A binder for this site on poly(3-hydroxybutyrate) depolymerase, from Gammaproteobacteria, faces a mixed chemical problem. Exposed methionine, leucine and aromatic side chains lie beside acidic and basic ones, so covering the nonpolar surface risks stripping water from charges without giving them a partner.

Target sequence: MSRIQIHRAHAMDHEHALRVADELAREMTAHYDFEWHWEGERLKLRRTGLKGEVAVNPQDIGVDLELGMMLRPFKGRIEQEVVRQLEAILKRHS

The starting binder is a nanobody: QVQLQESGGGLVQAGGSLRLSCAASGNTSSIFVMGWYRQAPGKEREFVAAINRHGHTAYADSVKGRFTISRDNAKNTVYLQMNSLKPEDTAVYYCASDSSDYWGQGTQVTVSS

Structure prediction before any mutation:
């Protein structure tokens, strides 16, 4: 199982952190045609070959992706893009 | 549901070239990645190459620089150009996608020394 796990700290209030997570989901949708939906304070994605979650916690935002067979060759690219997008978004909101 | 049809295999001398094709039909809008795996006799299937909807590619180390994967979005078809073929490239080549859970018949590639 190929897995990407990313965590980044934040000092934002809850509603602001949710907007950051939503912005990240929109960028990931634009690059990888993912459909995200909210389940409480977590964004969820499930499709053939991919599971994803973005968790908004009081002091960090976590991204967890599980990659199936066809996406495994792209793991590094996907991870780098998620890190790049999340860090850019957090910088804009700091 | 997506159906994949491979073609283009055959017998070729070492150093030669072949081009494989994989045509997708059915619910092709759900496909984000297509690619190729291969299986030689007595060995496990191994990754060869993949291309995503945005044109990003990935290759197994054993084929980098010799094989090129490309995609014709209008035809829902991917191609694998195989150059500088070696006897160790002999295998059944299978097309696969992220929207398919099964392997087809594959196409046989045989490289003679």
């Amino acid at each position: 199982m190929s897995r990407i796990q990313i965590h980044r700290a934040h000092a934002m209030d809850h509603e602001h952190a949710l907007r950051v997570a939503d912005e990240l989901a929109r960028e990931m949708t634009a690059h990888y045609d993912f459909e995200w939906h909210w389940e409480g304070e977590r964004l969820k994605l499930r499709r053939t070959g991919l599971k994803g979650e973005v968790a908004v916690n009081p002091q960090d935002i976590g991204v967890d992706l599980e990659l199936g067979m066809m996406l495994r060759p792209f793991k590094g690219r996907i991870e780098q893009e998620v890190v790049r997008q999340l860090e850019a978004i957090l910088k804009r909101h700091s | 549901q997506v159906q994949l049809q491979e073609s283009g295999g055959g017998l070729v001398q070492a150093g030669g070239s072949l081009r494989l094709s994989c045509a997708a039909s059915g619910n092709t809008s759900s496909i984000f990645v297509m690619g190729w795996y291969r299986q030689a006799p007595g060995k496990e299937r191994e990754f060869v190459a993949a291309i995503n909807r945005h044109g990003h590619t990935a290759y197994a180390d054993s084929v980098k620089g010799r094989f090129t994967i490309s995609r014709d979005n209008a035809k829902n078809t991917v191609y694998l150009q195989m150059n500088s073929l070696k006897p160790e490239d002999t295998a059944v080549y299978y097309c696969a996608s992220d929207s398919s859970d099964y392997w087809g018949q594959g196409t046989q590639v045989t490289v003679s020394s």

All structures and binding outcomes here come from computer prediction, not measurement. Residues are numbered sequentially along each chain, without an antibody numbering scheme. Every replacement is in the binder, and each design is compared with its parent, the best design so far.

Would R53T/H56F be a gain or a loss for predicted binding?

Result: A loss, and the parent stays. In the parent's CDR2, Arg53 forms a salt bridge with target Asp33, and His56 rests against target Arg77. The variant cannot be placed reliably. Losing the charge pair may matter, but the two replacements cannot be separated.

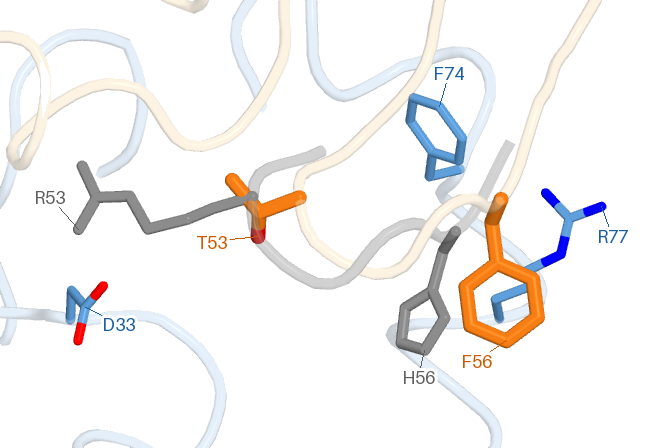
R53T/H56F near target Asp33, Phe74 and Arg77, with old side chains gray, new ones orange and target residues blue. Throughout, dashed lines are the polar contacts of just the one model drawn; a bond that most other predictions lack is treated as absent in the text.

A colleague thinks S99Q/D101H is predicted to bind more poorly than the parent. Is that true?

Result: No, it is predicted to bind more strongly and becomes the parent. Both original CDR3 residues only graze target Thr48. His101 now packs against it, while Gln99 brushes it and target Arg47. The added packing may explain the gain, though neither replacement is tested alone.

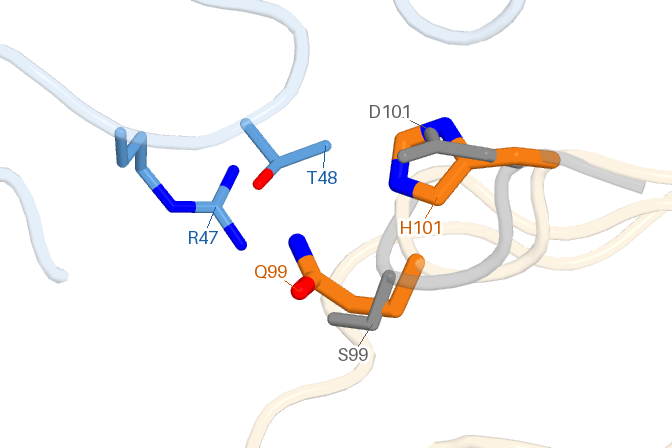
S99Q/D101H beside target Arg47 and Thr48.

Is predicted binding diminished in the Q99D variant?

Result: Yes, so Gln99 stays. The shorter aspartate still grazes target Thr48 but no longer reaches target Arg47. It may bring a charge to the interface without gaining a partner, although such faint contacts explain little.

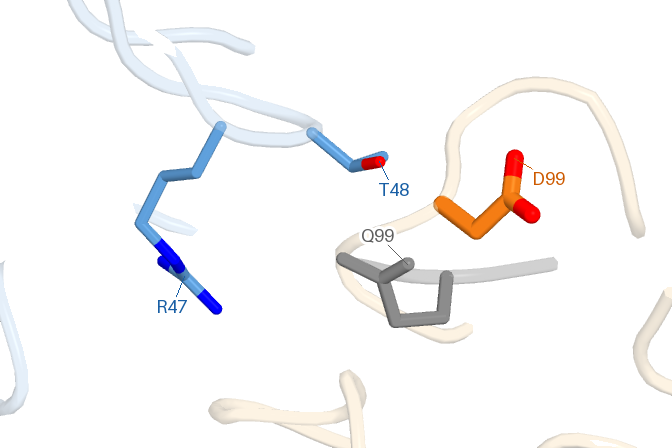
Q99D beside target Arg47 and Thr48.

Would T57A leave the modelled binding any different from the parent's?

Result: No, it is essentially the same, and Thr57 is kept. This CDR2 threonine only skims target Phe74 and Arg77, and alanine skims Phe74 alone. The side chain apparently contributes little.

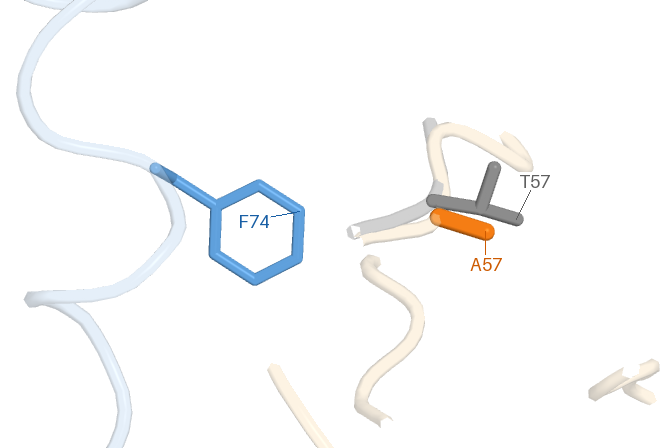
T57A near target Phe74.

Evaluate the effect of S30R/D98E on predicted affinity.

Result: Predicted affinity increases, and both replacements are carried forward. In CDR1, Ser30 offers a backbone hydrogen bond to target Arg47, whereas Arg30 forms a salt bridge with target Asp33, which binder Arg53 gives up. In CDR3, Glu98 keeps the aspartate's salt bridge to target Arg47 and extends its packing from target Met70 to Thr48 and Leu71. Longer reach plausibly helps at both positions.

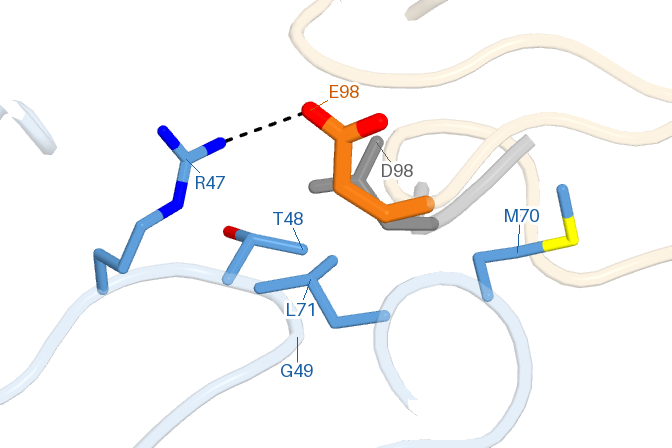
D98E among target Arg47, Thr48, Met70 and Leu71.

Is S97D/E98Y a gain or a loss in the predictions?

Result: A large loss, with no dependable model of the complex, and the parent stays. Tyrosine cannot reproduce the salt bridge from Glu98 to target Arg47, and Asp97 puts a charge where serine grazes the target's nonpolar Met70. Either could be responsible.

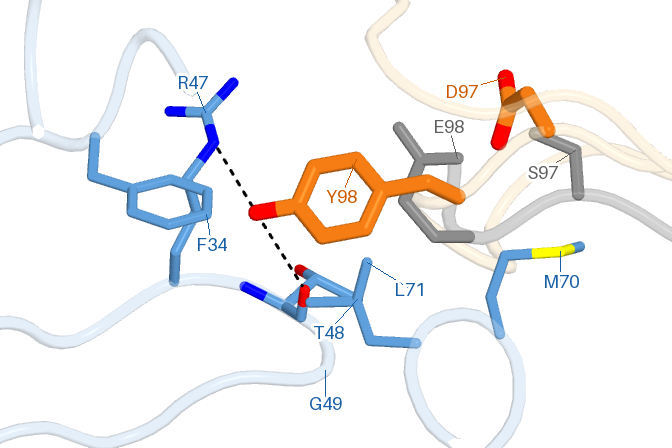
S97D/E98Y near target Arg47, Thr48, Met70 and Leu71.

Is a colleague right to expect weaker computed binding from F32Y/A58P?

Result: No, computed binding is comparable, and the parent is retained. The binder's new Tyr32 still lies against the target's Tyr32 and adds contact with target Arg47. In CDR2, Pro58 covers target Pro73 and Phe74 as alanine does. Largely preserved packing fits the unchanged outcome.

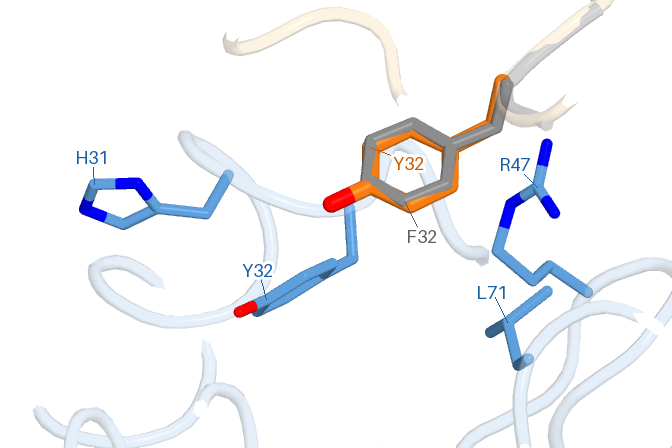
F32Y near target His31, Tyr32, Arg47 and Leu71.

Does F32I/N52L diminish predicted binding?

Result: No, predicted binding is enhanced, and this design becomes the parent. Binder Phe32 packs only against target Tyr32, while the branched Ile32 also engages target Arg47 and Leu71. In CDR2, Leu52 takes over asparagine's contact with target Phe74, giving that ring a nonpolar neighbor. Both plausibly improve the hydrophobic fit, but their shares are unknown.

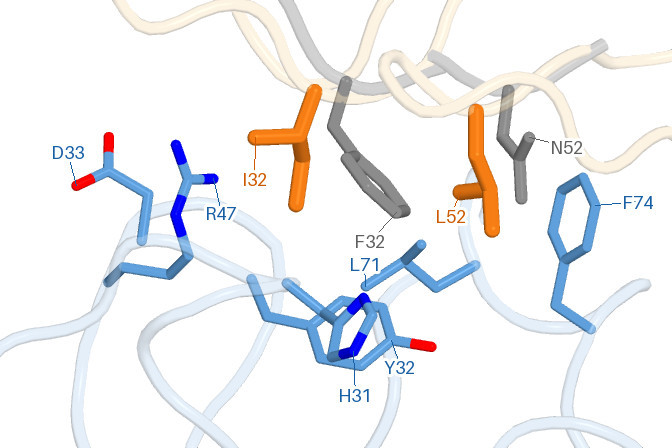
F32I/N52L among target Tyr32, Arg47, Leu71 and Phe74.

Would R30H be expected to bind any differently from the parent?

Result: Yes, it is expected to bind more weakly, so Arg30 stays. Arginine makes both a salt bridge to target Asp33 and a hydrogen bond to its backbone. Histidine, shorter and mostly neutral, keeps only the binder's backbone hydrogen bond to target Arg47.

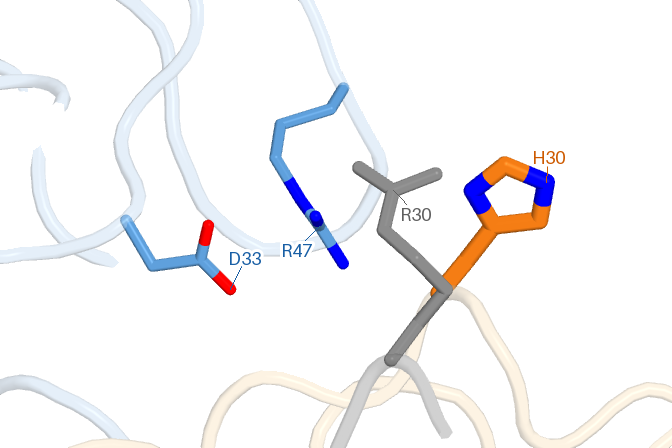
R30H beside target Asp33 and Arg47.

How does R30S affect computed affinity?

Result: Computed affinity decreases, and Arg30 again stays. Like histidine, serine retains the backbone bond to target Arg47 and loses the links to target Asp33, while binder Ile32 slips from target Tyr32. This reversion isolates a benefit of arginine, whose pairing with Asp33 apparently outweighs its proximity to the positive Arg47.

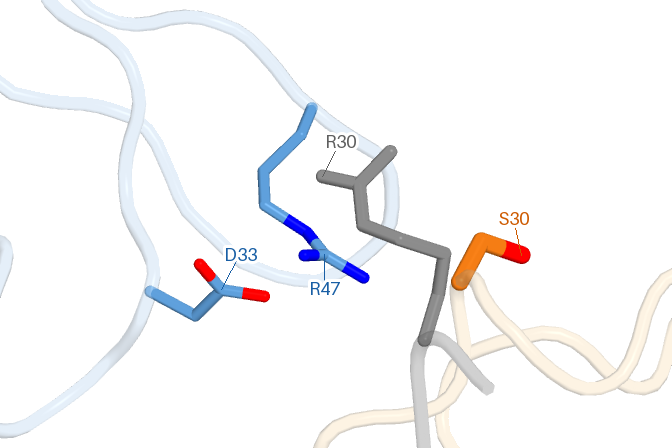
R30S beside target Asp33 and Arg47.

Would L52V/A58F count as a predicted gain or loss?

Result: A large loss, and the parent is kept. Binder Leu52 and Ala58 both pack against target Phe74, with Ala58 also meeting target Pro73. The variant has no trustworthy pose. Valine may fall short of the ring, or phenylalanine may crowd a space that accepts alanine or proline.

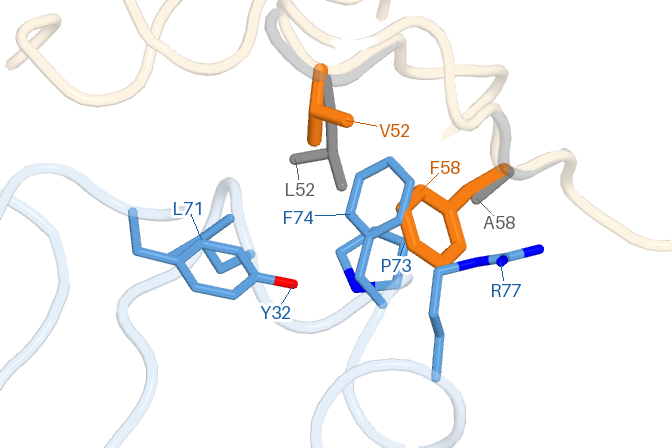
L52V/A58F laid onto the parent's pose, near target Leu71, Pro73 and Phe74.

A colleague suspects that A50R/R53S has poorer predicted binding than the parent. Do you agree?

Result: Yes, it is predicted to be far poorer, yields no credible pose and is set aside. In the parent's CDR2, Ala50 sits against target Phe74, while Arg53 hardly reaches target Asp33. A long, charged side chain at the nonpolar contact is therefore the likelier cause, though this pair cannot prove it.

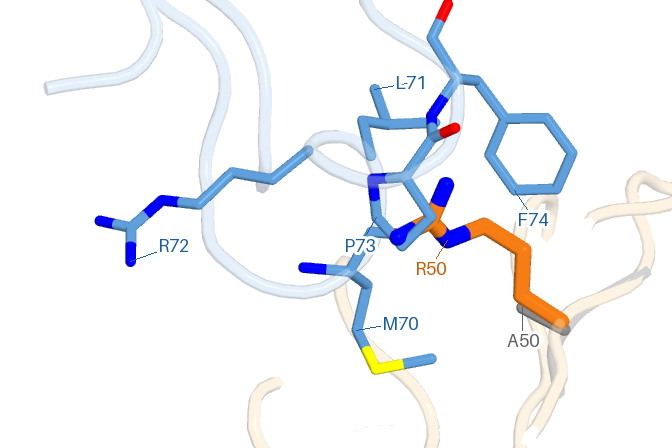
A50R laid onto the parent's pose, near target Met70, Pro73 and Phe74.

Is modelled binding diminished by I32D?

Result: Yes, greatly, so Ile32 remains. Aspartate gains a salt bridge to target Arg47 but abandons target Tyr32 and Leu71, and binder Arg30 loses its backbone bond to Arg47. A new charge pair apparently cannot repay the loss of nonpolar packing here.

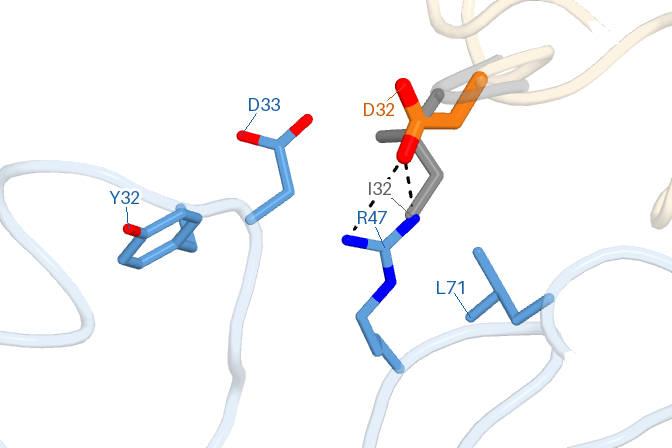
I32D among target Tyr32, Asp33, Arg47 and Leu71.

Would H56Y change how the binder is predicted to bind?

Result: Yes, it is predicted to bind more strongly, and Tyr56 is carried forward. Histidine packs against target Arg77 and hydrogen-bonds to it. Tyrosine gives up that bond but spans both Arg77 and target Phe74, and the broader contact probably accounts for the gain. The earlier phenylalanine here came with R53T, so it cannot show whether the hydroxyl matters.

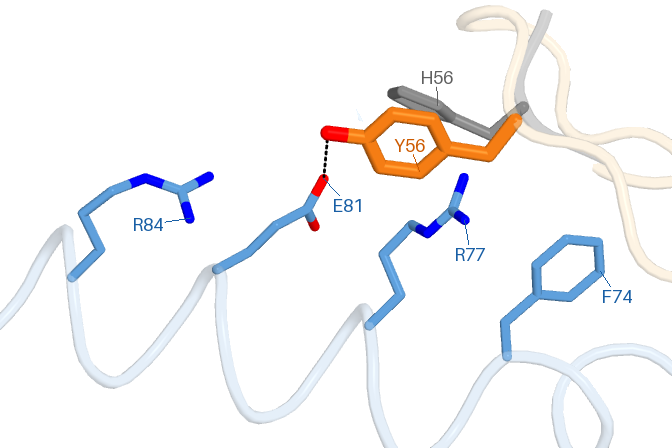
H56Y near target Phe74, Arg77, Glu81 and Arg84.

Assess the effect of S97G/Q99Y on predicted affinity.

Result: Predicted affinity falls sharply, and the parent stands. Gly97 grazes target Met70 just as serine does, while Tyr99 only brushes target Thr48, against which Gln99 now packs. These small differences do not explain so large a drop; glycine may loosen CDR3.

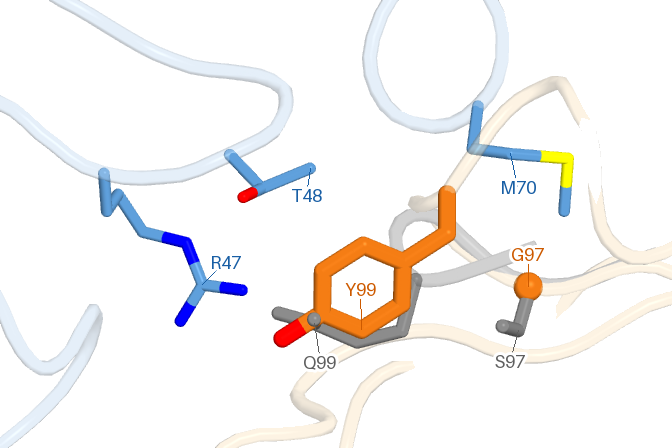
S97G/Q99Y near target Arg47, Thr48 and Met70.

Is A50I/S97P a gain or a loss for computed binding?

Result: A large loss, with no reliable placement, so neither replacement is kept. Isoleucine is nonpolar but may be too bulky where binder Ala50 meets target Phe74. Alternatively, proline may distort CDR3 where Ser97 skirts target Met70.

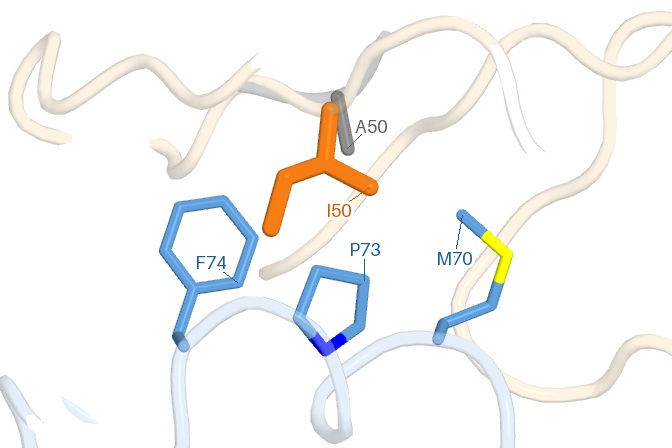
A50I laid onto the parent's pose, near target Met70, Pro73 and Phe74.

Is it true, as a colleague believes, that L52H/Y56H is predicted to bind more poorly?

Result: Yes, much more poorly in the prediction, and the parent stays. Both histidines still touch target Phe74, and His56 regains its hydrogen bond to target Arg77. However, binder Ile32 loses target Leu71, and binder Arg30 loses a salt bridge to target Glu35. His56 has already ranked below tyrosine, and a polar ring at position 52 may add to the cost.

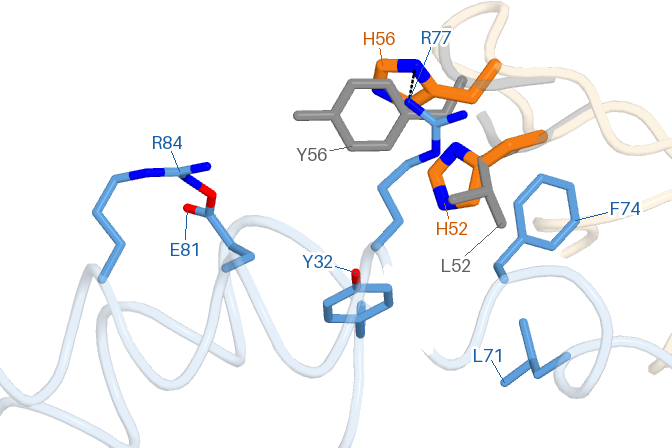
L52H/Y56H near target Leu71, Phe74 and Arg77.

Does predicted binding decline with I32A/A96P?

Result: Yes, steeply, and the parent is retained. Ala32 leaves target Tyr32 and Leu71 and scarcely reaches target Arg47, while binder Arg30 loosens its hold on target Asp33. In CDR3, Pro96 adds target Met69 to alanine's contact with Met70. The lost packing at position 32 echoes I32D, although proline may also contribute.

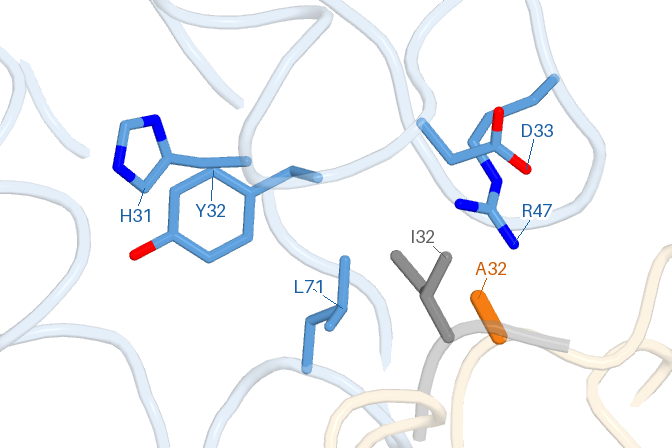
I32A among target Tyr32, Asp33, Arg47 and Leu71.

Would L52Y/E98G be predicted to bind any differently from the parent?

Result: Yes, it is predicted to bind far more weakly, with no convincing pose, and the parent stays. Glycine removes the salt bridge from Glu98 to target Arg47 and its packing against target Thr48 and Met70. Tyrosine may also be too large for leucine's place beside target Phe74.

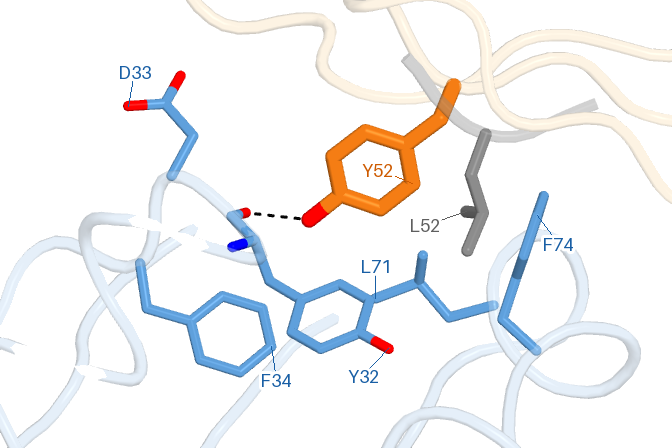
L52Y near target Tyr32, Leu71 and Phe74.

The best design overall carries S30R/F32I/N52L/H56Y/D98E/S99Q/D101H. It is predicted to bind far better than the starting nanobody, and its interface is modelled with confidence.

Final sequence: QVQLQESGGGLVQAGGSLRLSCAASGNTSRIIVMGWYRQAPGKEREFVAAILRHGYTAYADSVKGRFTISRDNAKNTVYLQMNSLKPEDTAVYYCASEQSHYWGQGTQVTVSS

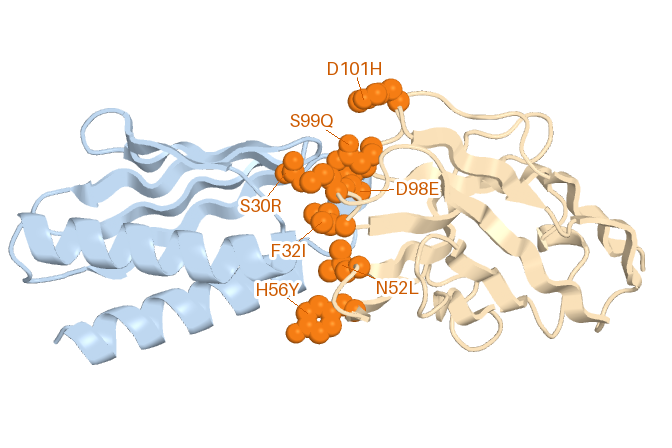
The whole final complex, with the target pale blue, the binder pale orange and side chains that differ from the start as orange spheres.

The predictions favor close nonpolar packing flanked by long charged side chains. Binder Ile32 covers target Tyr32, Arg47 and Leu71, while binder Ala50, Leu52, Tyr56 and Ala58 surround target Phe74. Binder Val33, Tyr37, Ala96 and Trp103 cover the target's Met69 to Leu71 stretch, and binder Phe47 meets target Pro73. For charge pairing, the predictions favor arginine at binder position 30, facing target Asp33 and Glu35, and glutamate at 98, facing target Arg47. Glutamine is preferred to aspartate at 99, beside target Thr48.

The predictions argue against aspartate at binder position 32, short neutral residues at 30 and histidine at 56. Less certainly, because these replacements come in pairs, they disfavor alanine at 32, bulk at 50 or 58, replacing Leu52 or Ser97, and removing the acid at 98.